The chemical problem at this site was how to grip a helix and an adjoining strand at once. The target, a dynein light chain from Brassica cretica, presented small hydrophobic side chains interspersed with charged ones, several of them acidic. A nanobody had to cover the greasy parts while giving the polar groups suitable partners.

The target sequence: MNSTSLNDPHNNRQPRQLPPPPFQRELIIYRKNEVRNAQKKIADQNLKISVRVATEAAESAALDGKTFCIIQLDVGLDAAAVREAVSKVVEKKGMSIMMFSTDEIANKAVVCTGDQATRRH

The starting nanobody: QVQLVESGGGLVQAGGSLRLSCAASGRRLSRNPNAWFRQAPGKEREFVAAVNQGGSTLYADSVKGRFTISRDNAKNTVFLQMNSLKPEDTAVYYCAAAASSYLSGREGLFVYWGQGTQVTVSS

A model of the two together, with the target as the first chain:
């Protein structure tokens, strides 16, 4: 409770710029780790959702006699999730596919395509 | 964390009407298809209705002309208006949301699910 008055009228000194105390640095590092862990959870969830949903959509399209489909995924700008979904569909279904995901606020998209012919290496 | 909460279920006489609501949090429903599924005791869960981001709809044959799916994007809520109810409409009704733009009644395309609301139609 040592900061009930920030501007003491009898004090003309300005405080020097100091590095944050050690406990504040540890708190800052702890919060960065929490953010990093949350980001990793989101990325893992995006990956699982993208592969599952893309595989199911490709199966449905194949049953309808299609050999190509275009699918929008809802994983923001997570390019890794989109690429993995495309890879799994091409690998498992032998279907040509284009998948994309958008971030409306950033006005950006990630796009990935996979072709049955390019998989023959 | 995405949550879908259904409401509006209950007991109604045959020929009656109910309106189900599905309120979502943690996710905007407007980006992808939303659907209703139902499961009667001892039966597999079956597709009822879906609506995509552009407002196109898909209905199971057993409910066409009687049920209407709609969405209020401002309220982040999906509705199922059920008219001319029959005893065979008795089931737990589930709200579901997809994680892709593909419109289909296939259950596997729906990633987020509510807990369900009971609808009972007496003869």
């Amino acid at each position: 409770m040592n900061s009930t008055s920030l501007n003491d009228p009898h004090n003309n000194r300005q405080p020097r710029q100091l590095p944050p105390p050690p406990f504040q640095r540890e708190l800052i590092i702890y919060r960065k780790n929490e953010v990093r862990n949350a980001q990793k959870k989101i990325a893992d969830q995006n990956l699982k959702i993208s592969v599952r949903v893309a595989t199911e959509a490709a199966e449905s399209a194949a049953l309808d006699g299609k050999t190509f489909c275009i699918i929008q995924l809802d994983v923001g700008l997570d390019a890794a999730a989109v690429r993995e979904a495309v890879s799994k569909v091409v690998e498992k279904k032998g279907m040509s596919i284009m998948m994309f995901s958008t971030d409306e606020i950033a006005n950006k998209a990630v796009v990935c395509t996979g072709d049955q012919a390019t998989r023959r290496h | 964390q995405v949550q879908l909460v259904e409401s509006g279920g209950g007991l109604v006489q045959a020929g009656g009407s109910l309106r189900l609501s599905c309120a979502a949090s943690g996710r905007r429903l407007s980006r992808n298809p939303n659907a209703w599924f139902r499961q009667a005791p001892g039966k597999e869960r079956e597709f009822v209705a879906a609506v995509n981001q552009g407002g196109s709809t898909l209905y199971a044959d057993s409910v066409k002309g009687r049920f209407t799916i709609s969405r209020d994007n401002a309220k982040n809520t999906v509705f199922l208006q059920m008219n001319s109810l029959k005893p065979e409409d008795t089931a737990v009704y589930y709200c579901a949301a997809a994680a892709s733009s593909y419109l289909s009644g296939r259950e596997g395309l729906f990633v987020y699910w509510g807990q369900g609301t009971q609808v009972t139609v007496s003869s």

All structures and effects here came from computation, with a prediction rather than an experiment deciding each outcome. Numbering runs sequentially along each chain, without an antibody numbering scheme.

At the outset, the binder's CDR3 loop paired its backbone with target Gln72 and Asp74 and laid side chains along the helix from Ile49 to Ser60. CDR1 reached target Asp74 and Glu104. Each mutant was made from, and compared with, the best so far, which I'll call the working design.

Applied to the starting design, p.Ser101Arg + p.Arg106Val was predicted to be about neutral for binding. In CDR3, Ser101 had hydrogen-bonded to the backbone of target Gln72, and Arg106 had rested on Ser60. The new arginine found no stable partner, while the valine merely brushed target Val111, Cys112 and Thr113. The binder had changed pose, so the tie said little about the original site, and we kept the start.

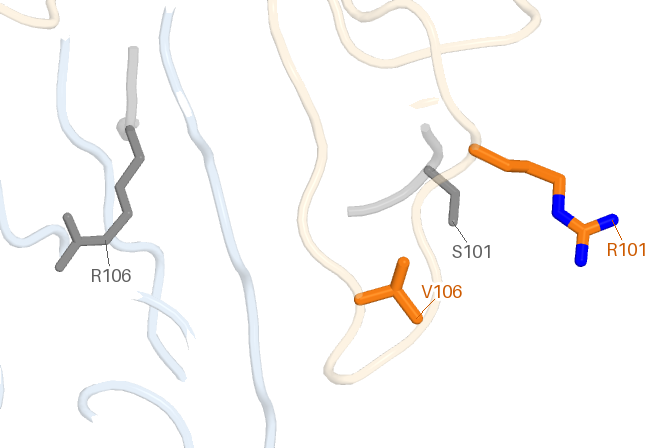
Here are p.Ser101Arg + p.Arg106Val, the old binder overlaid on the new pose, with old side chains gray, new ones orange and target residues, too distant to appear here, otherwise blue. Each close-up shows one of several predicted models, with close polar atoms joined by dashes; the text goes by what most predictions agree on, which may be fewer bonds.

With p.Tyr102Lys + p.Val111Leu, the predicted affinity fell. Binder Tyr102 had covered target Ala57 and Ser60, and Val111 had leaned on Ile49, but the mutant could not be placed reliably. Lysine may have been a poor substitute for a flat ring against small helix residues, though either mutation could have been responsible.

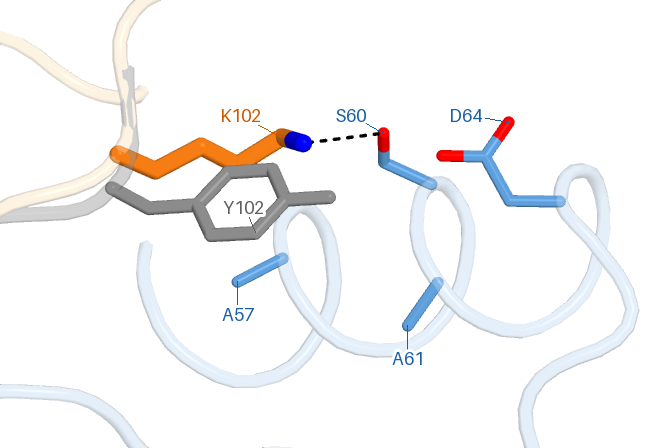
This is p.Tyr102Lys beside target Ala57, Ser60, Ala61 and Asp64.

The thing to know about p.Arg31Lys + p.Ser100Ala is that it strengthened the modelled interaction. In CDR1, position 31 switched its salt bridge from target Glu104 to Asp74. In CDR3, Ser100 had only skimmed Val53 and the strand, whereas alanine settled against Val53. Removing a hydroxyl plausibly suited that hydrophobic spot, although the two mutations shared the credit. This became the working design.

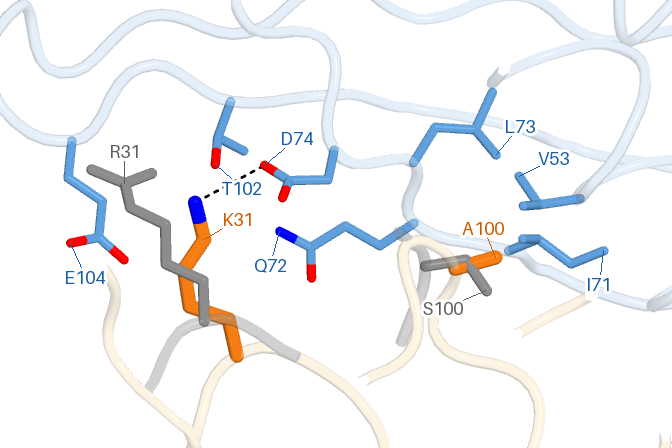
Here p.Arg31Lys + p.Ser100Ala appear with target Val53, Gln72, Asp74 and Glu104.

On its own, p.Val111Leu in the binder weakened predicted binding. Valine was by then just grazing target Arg52 and Val53, and the longer leucine reached Ile49. But binder Arg106 lost its packing against Glu56 and Glu59, so one new contact apparently came at the expense of others along the helix. Valine stayed.

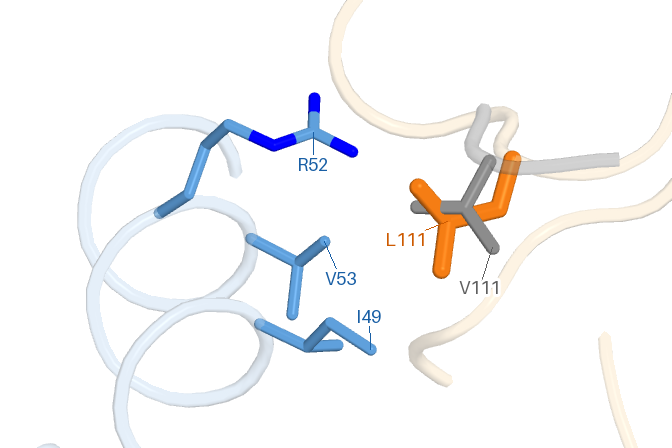
This view shows p.Val111Leu near target Ile49, Arg52 and Val53.

For p.Leu29Ser, the computed change in binding was an increase. The leucine, in CDR1, had made no lasting contact, and serine only grazed target Gln72 and Asp74. Around it, binder Arg27 and Lys31 gave up their salt bridges to Asp74, and Lys31 paired with Glu104. The benefit may have come from a rearranged loop, since serine's own contacts hardly explained it. We carried it forward.

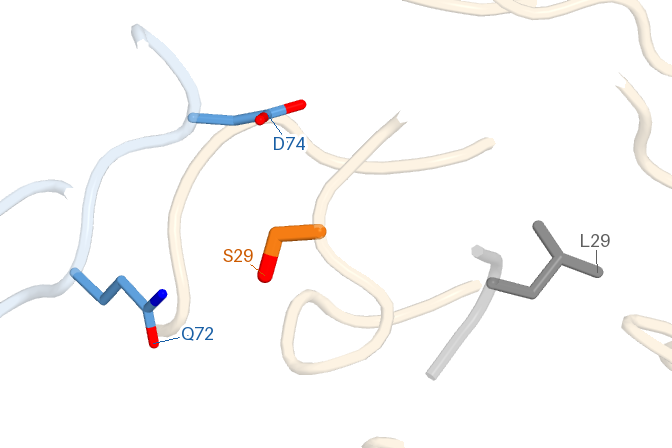
Here is p.Leu29Ser by target Gln72 and Asp74, with the old binder overlaid on the new pose.

The binding outlook for p.Arg106Tyr was strongly negative in the prediction. Binder Arg106 had lain across target Glu56, Glu59 and Ser60, forming a salt bridge with Glu56. With tyrosine, no dependable pose emerged. In this orientation, the acidic patch probably favored a flexible, positive side chain over a rigid, neutral ring.

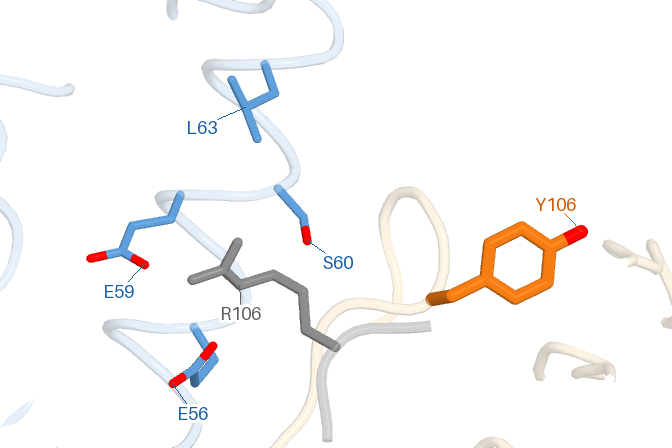
This is p.Arg106Tyr, superimposed on the earlier pose, with target Glu56, Glu59 and Ser60.

Applied to the working design, p.Asn32Phe + p.Leu109Ile was predicted to favor binding. Binder Asn32 had been making only glancing contact with target Gln72 and Asp74, while phenylalanine lay against both and against Leu73. Isoleucine kept leucine's contacts with Glu56 and Ala57 but let go of Val53, and binder Tyr102 came off Ala57. The ring's broad cover of the strand was the likelier benefit, though it was not tested alone. Both mutations joined the working design.

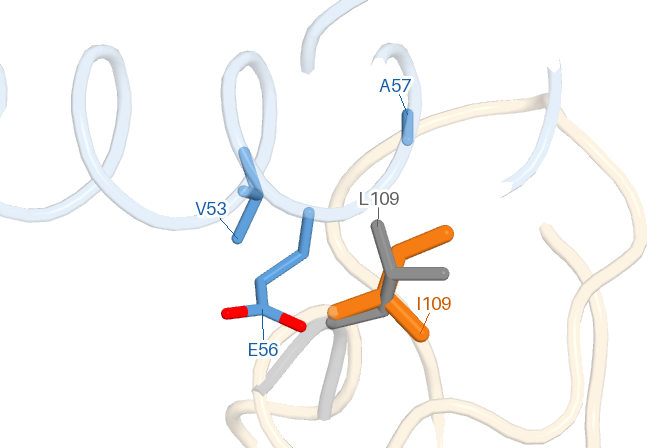
Here p.Leu109Ile faces target Val53, Glu56 and Ala57.

With p.Lys31Ser, the expected affinity stayed about where it was. The binder lost its packing and salt bridge with target Glu104, but serine hydrogen-bonded to Gln72, and binder Arg27 came to rest on Ile105. That salt bridge therefore looked replaceable. With no clear gain, lysine remained.

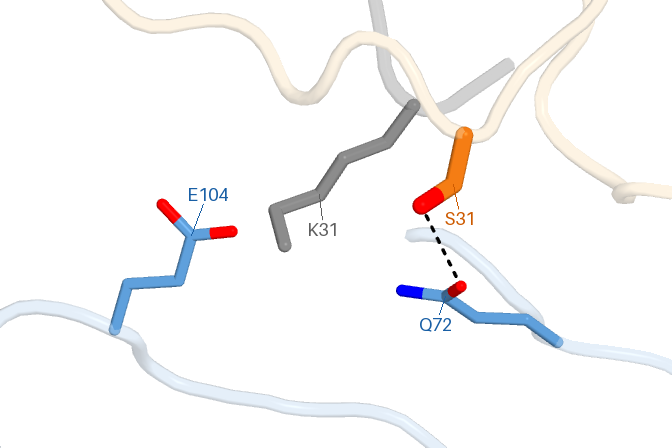
This view shows p.Lys31Ser with target Gln72 and Glu104.

What stood out about p.Arg28Gly + p.Ser101Pro was how greatly it weakened the modelled interaction. Binder Arg28 had been salt-bridged to target Asp74, and Ser101 had packed and hydrogen-bonded against Gln72. The mutant had no trustworthy pose. Glycine removed a charge, and proline lacks the backbone NH used in strand pairing, so either could have done the damage.

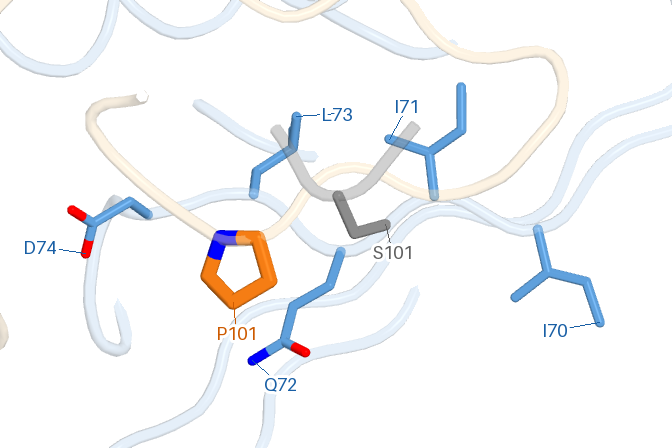
Here is p.Ser101Pro, superimposed on the earlier pose, along target Ile70 to Asp74.

In the binder's CDR3, p.Ser101Ile + p.Tyr102Leu sharply weakened predicted binding, again leaving the pose uncertain. Isoleucine replaced the small serine beside target Gln72. Leucine replaced a tyrosine that had covered Ser60 and Ala61 and hydrogen-bonded to Asp64. Both hydroxyls disappeared, suggesting that hydrophobic bulk alone did not serve this pair of positions.

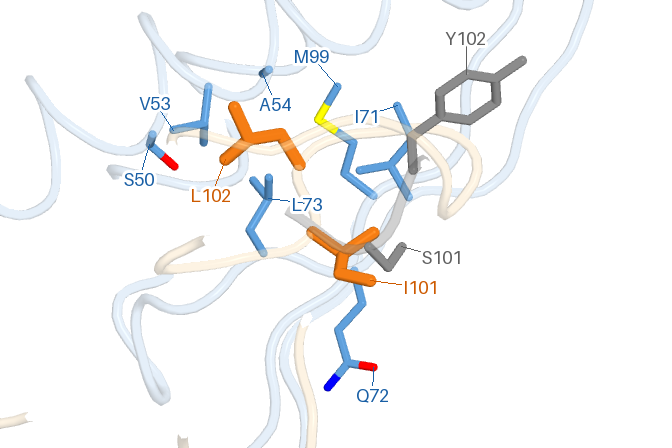
These are p.Ser101Ile + p.Tyr102Leu, superimposed on the earlier pose, with target Val53, Ile71, Gln72 and Leu73.

For p.Phe32His + p.Ala100Gly, the computed change in binding was a large decrease. Histidine kept phenylalanine's contacts with target Gln72 and Asp74 but missed Leu73. Glycine, lacking alanine's methyl, only brushed Val53, and binder Ala99 lost its packing there too. Binder Tyr102 regained Ala57 but dropped its hydrogen bond to Asp64. Together, the mutations seemed to strip away the interface's hydrophobic center.

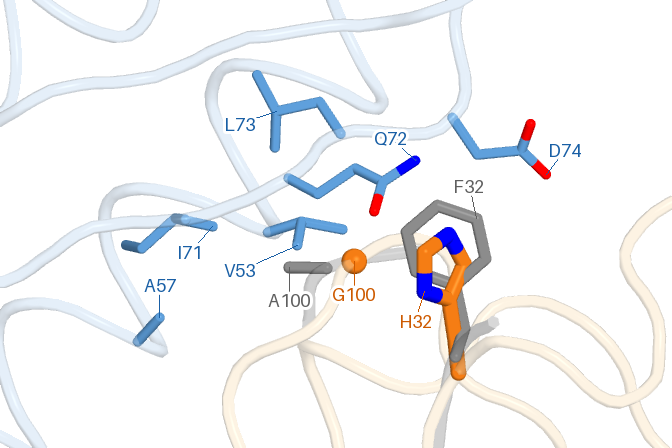
Here p.Phe32His + p.Ala100Gly appear with target Val53, Gln72, Leu73 and Asp74.

The predicted outlook for p.Ser104Arg + p.Ile109Met was much weaker binding. Binder Ser104 had hydrogen-bonded to target Ser60, and Ile109 had sat against Glu56 and Ala57. No convincing complex was found with the replacements. Longer side chains may have crowded a loop lying close to the helix, but their effects could not be separated.

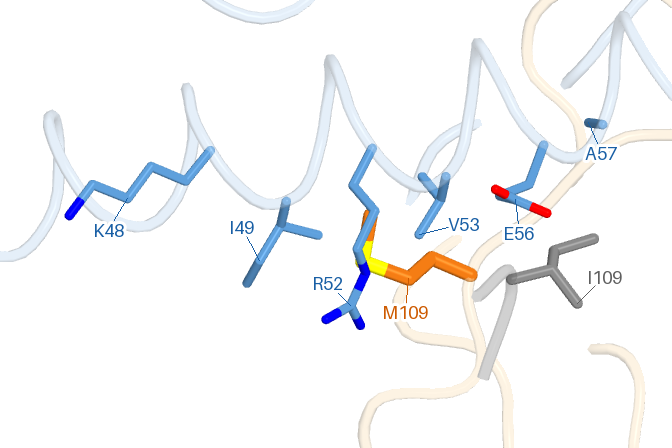
This is p.Ile109Met, superimposed on the earlier pose, near target Val53, Glu56 and Ala57.

Applied to the working design, p.Ser101Ala + p.Gly108Glu was predicted to disfavor binding heavily. Alanine preserved the backbone pairing with target Gln72 but lost serine's additional hydrogen bond and packing. Glutamate retained glycine's backbone bond to Arg52, yet pressed its negative charge close to Glu56. Repulsion and the missing hydroxyl were both plausible costs, and new packing of binder Val111 on Ile49 did not make up the loss.

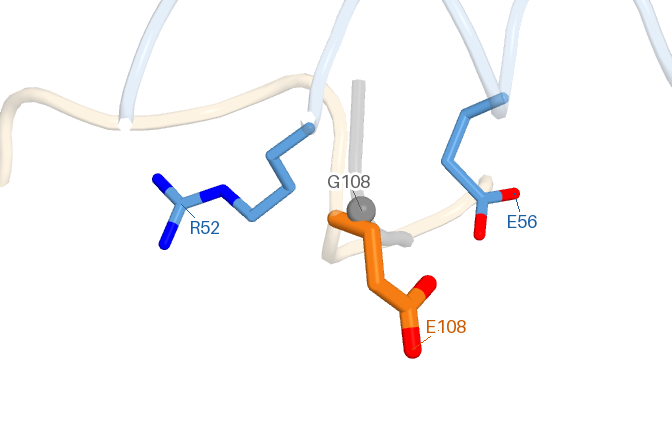
Here p.Gly108Glu sits by target Arg52 and Glu56.

With p.Lys31Arg + p.Gly108Lys, the predicted affinity was essentially unchanged. Arginine left target Glu104 to lie against Gln72, another sign that this salt bridge was optional. Lysine at 108 kept the backbone bond to Arg52 and packed against Arg52 and Glu56. So there was room for a side chain, which hinted that size had not been glutamate's problem. Neither mutation was kept.

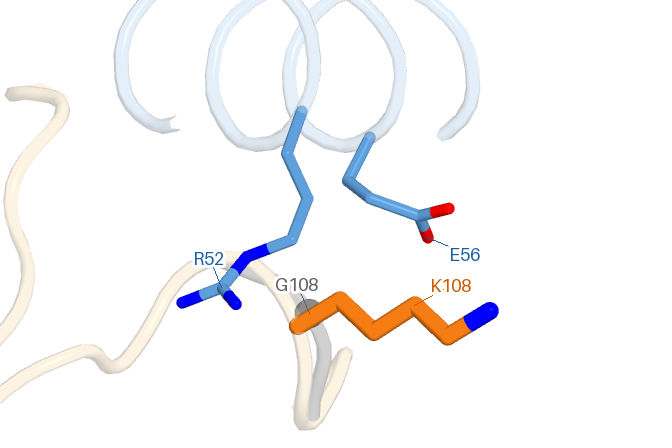
This view shows p.Gly108Lys with target Arg52 and Glu56.

The point about p.Ala99Arg + p.Ser104Leu is that it severely weakened the modelled interaction. Binder Ala99 had tucked against target Val53 while its backbone paired with Asp74, and Ser104 had bonded to Ser60. The mutant could not be positioned with confidence. Arginine may have been too large for that junction, and leucine had no hydroxyl to offer Ser60.

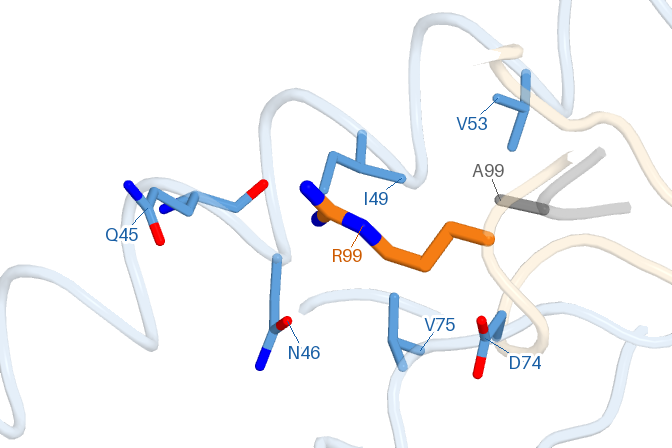
Here is p.Ala99Arg, superimposed on the earlier pose, near target Ile49, Val53 and Asp74.

In the binder, p.Tyr102Arg + p.Ile109Phe greatly weakened predicted binding. Arginine only skimmed target Ser60 and Asp64, losing tyrosine's packing and hydrogen bond, while phenylalanine still touched Glu56 and Ala57. Elsewhere, binder Ala99 lost Val53, Ser104 lost its bond to Ser60, and Arg106 came off Glu59. The loop appeared to have loosened, and a nearby acid had not been enough to anchor the new arginine.

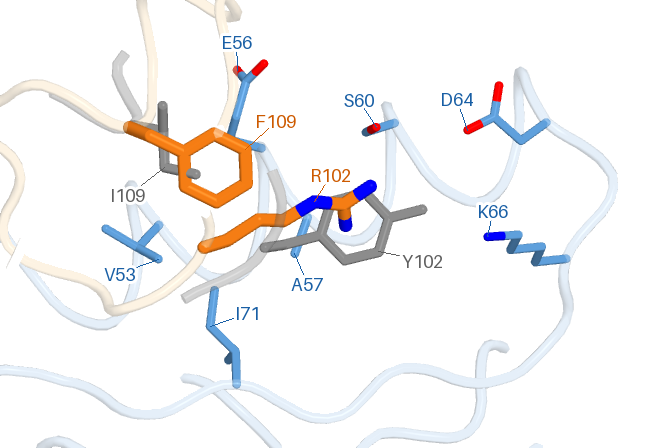
These are p.Tyr102Arg + p.Ile109Phe with target Glu56, Ala57, Ser60 and Asp64.

The best design overall therefore carried p.Leu29Ser + p.Arg31Lys + p.Asn32Phe + p.Ser100Ala + p.Leu109Ile. Its interface was modelled with confidence, and its predicted binding was far better than the start's.

Its sequence: QVQLVESGGGLVQAGGSLRLSCAASGRRSSKFPNAWFRQAPGKEREFVAAVNQGGSTLYADSVKGRFTISRDNAKNTVFLQMNSLKPEDTAVYYCAAAAASYLSGREGIFVYWGQGTQVTVSS

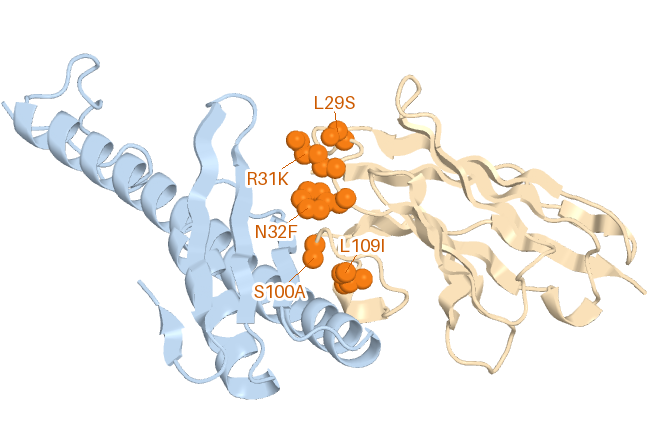
This is the whole final complex, with the target pale blue, the binder pale orange and the changed side chains as orange spheres.

So what did this target want? Along its strand, the predictions favored backbone pairing from binder Ala99 and Ser101 to Asp74 and Gln72, with Phe32 spreading a hydrophobic ring across that stretch. Against target Val53, they favored small methyl side chains at binder positions 99 and 100. Along the helix, they favored Tyr102 reaching Asp64, Ser104 bonding to Ser60, a compact Ile109 over Ala57, and positive Arg106 beside Glu56. In CDR1, Arg28 met target Asp74, serine outdid leucine at 29, and position 31 tolerated several polar residues.

In this pose, the predictions argued against tyrosine at binder position 106, leucine at 111, an acid near target Glu56, added bulk at 99, 101 or 104, and giving up the ring at 102. Most of those warnings came from paired mutations, so they were firmer for the pairs than for any single residue.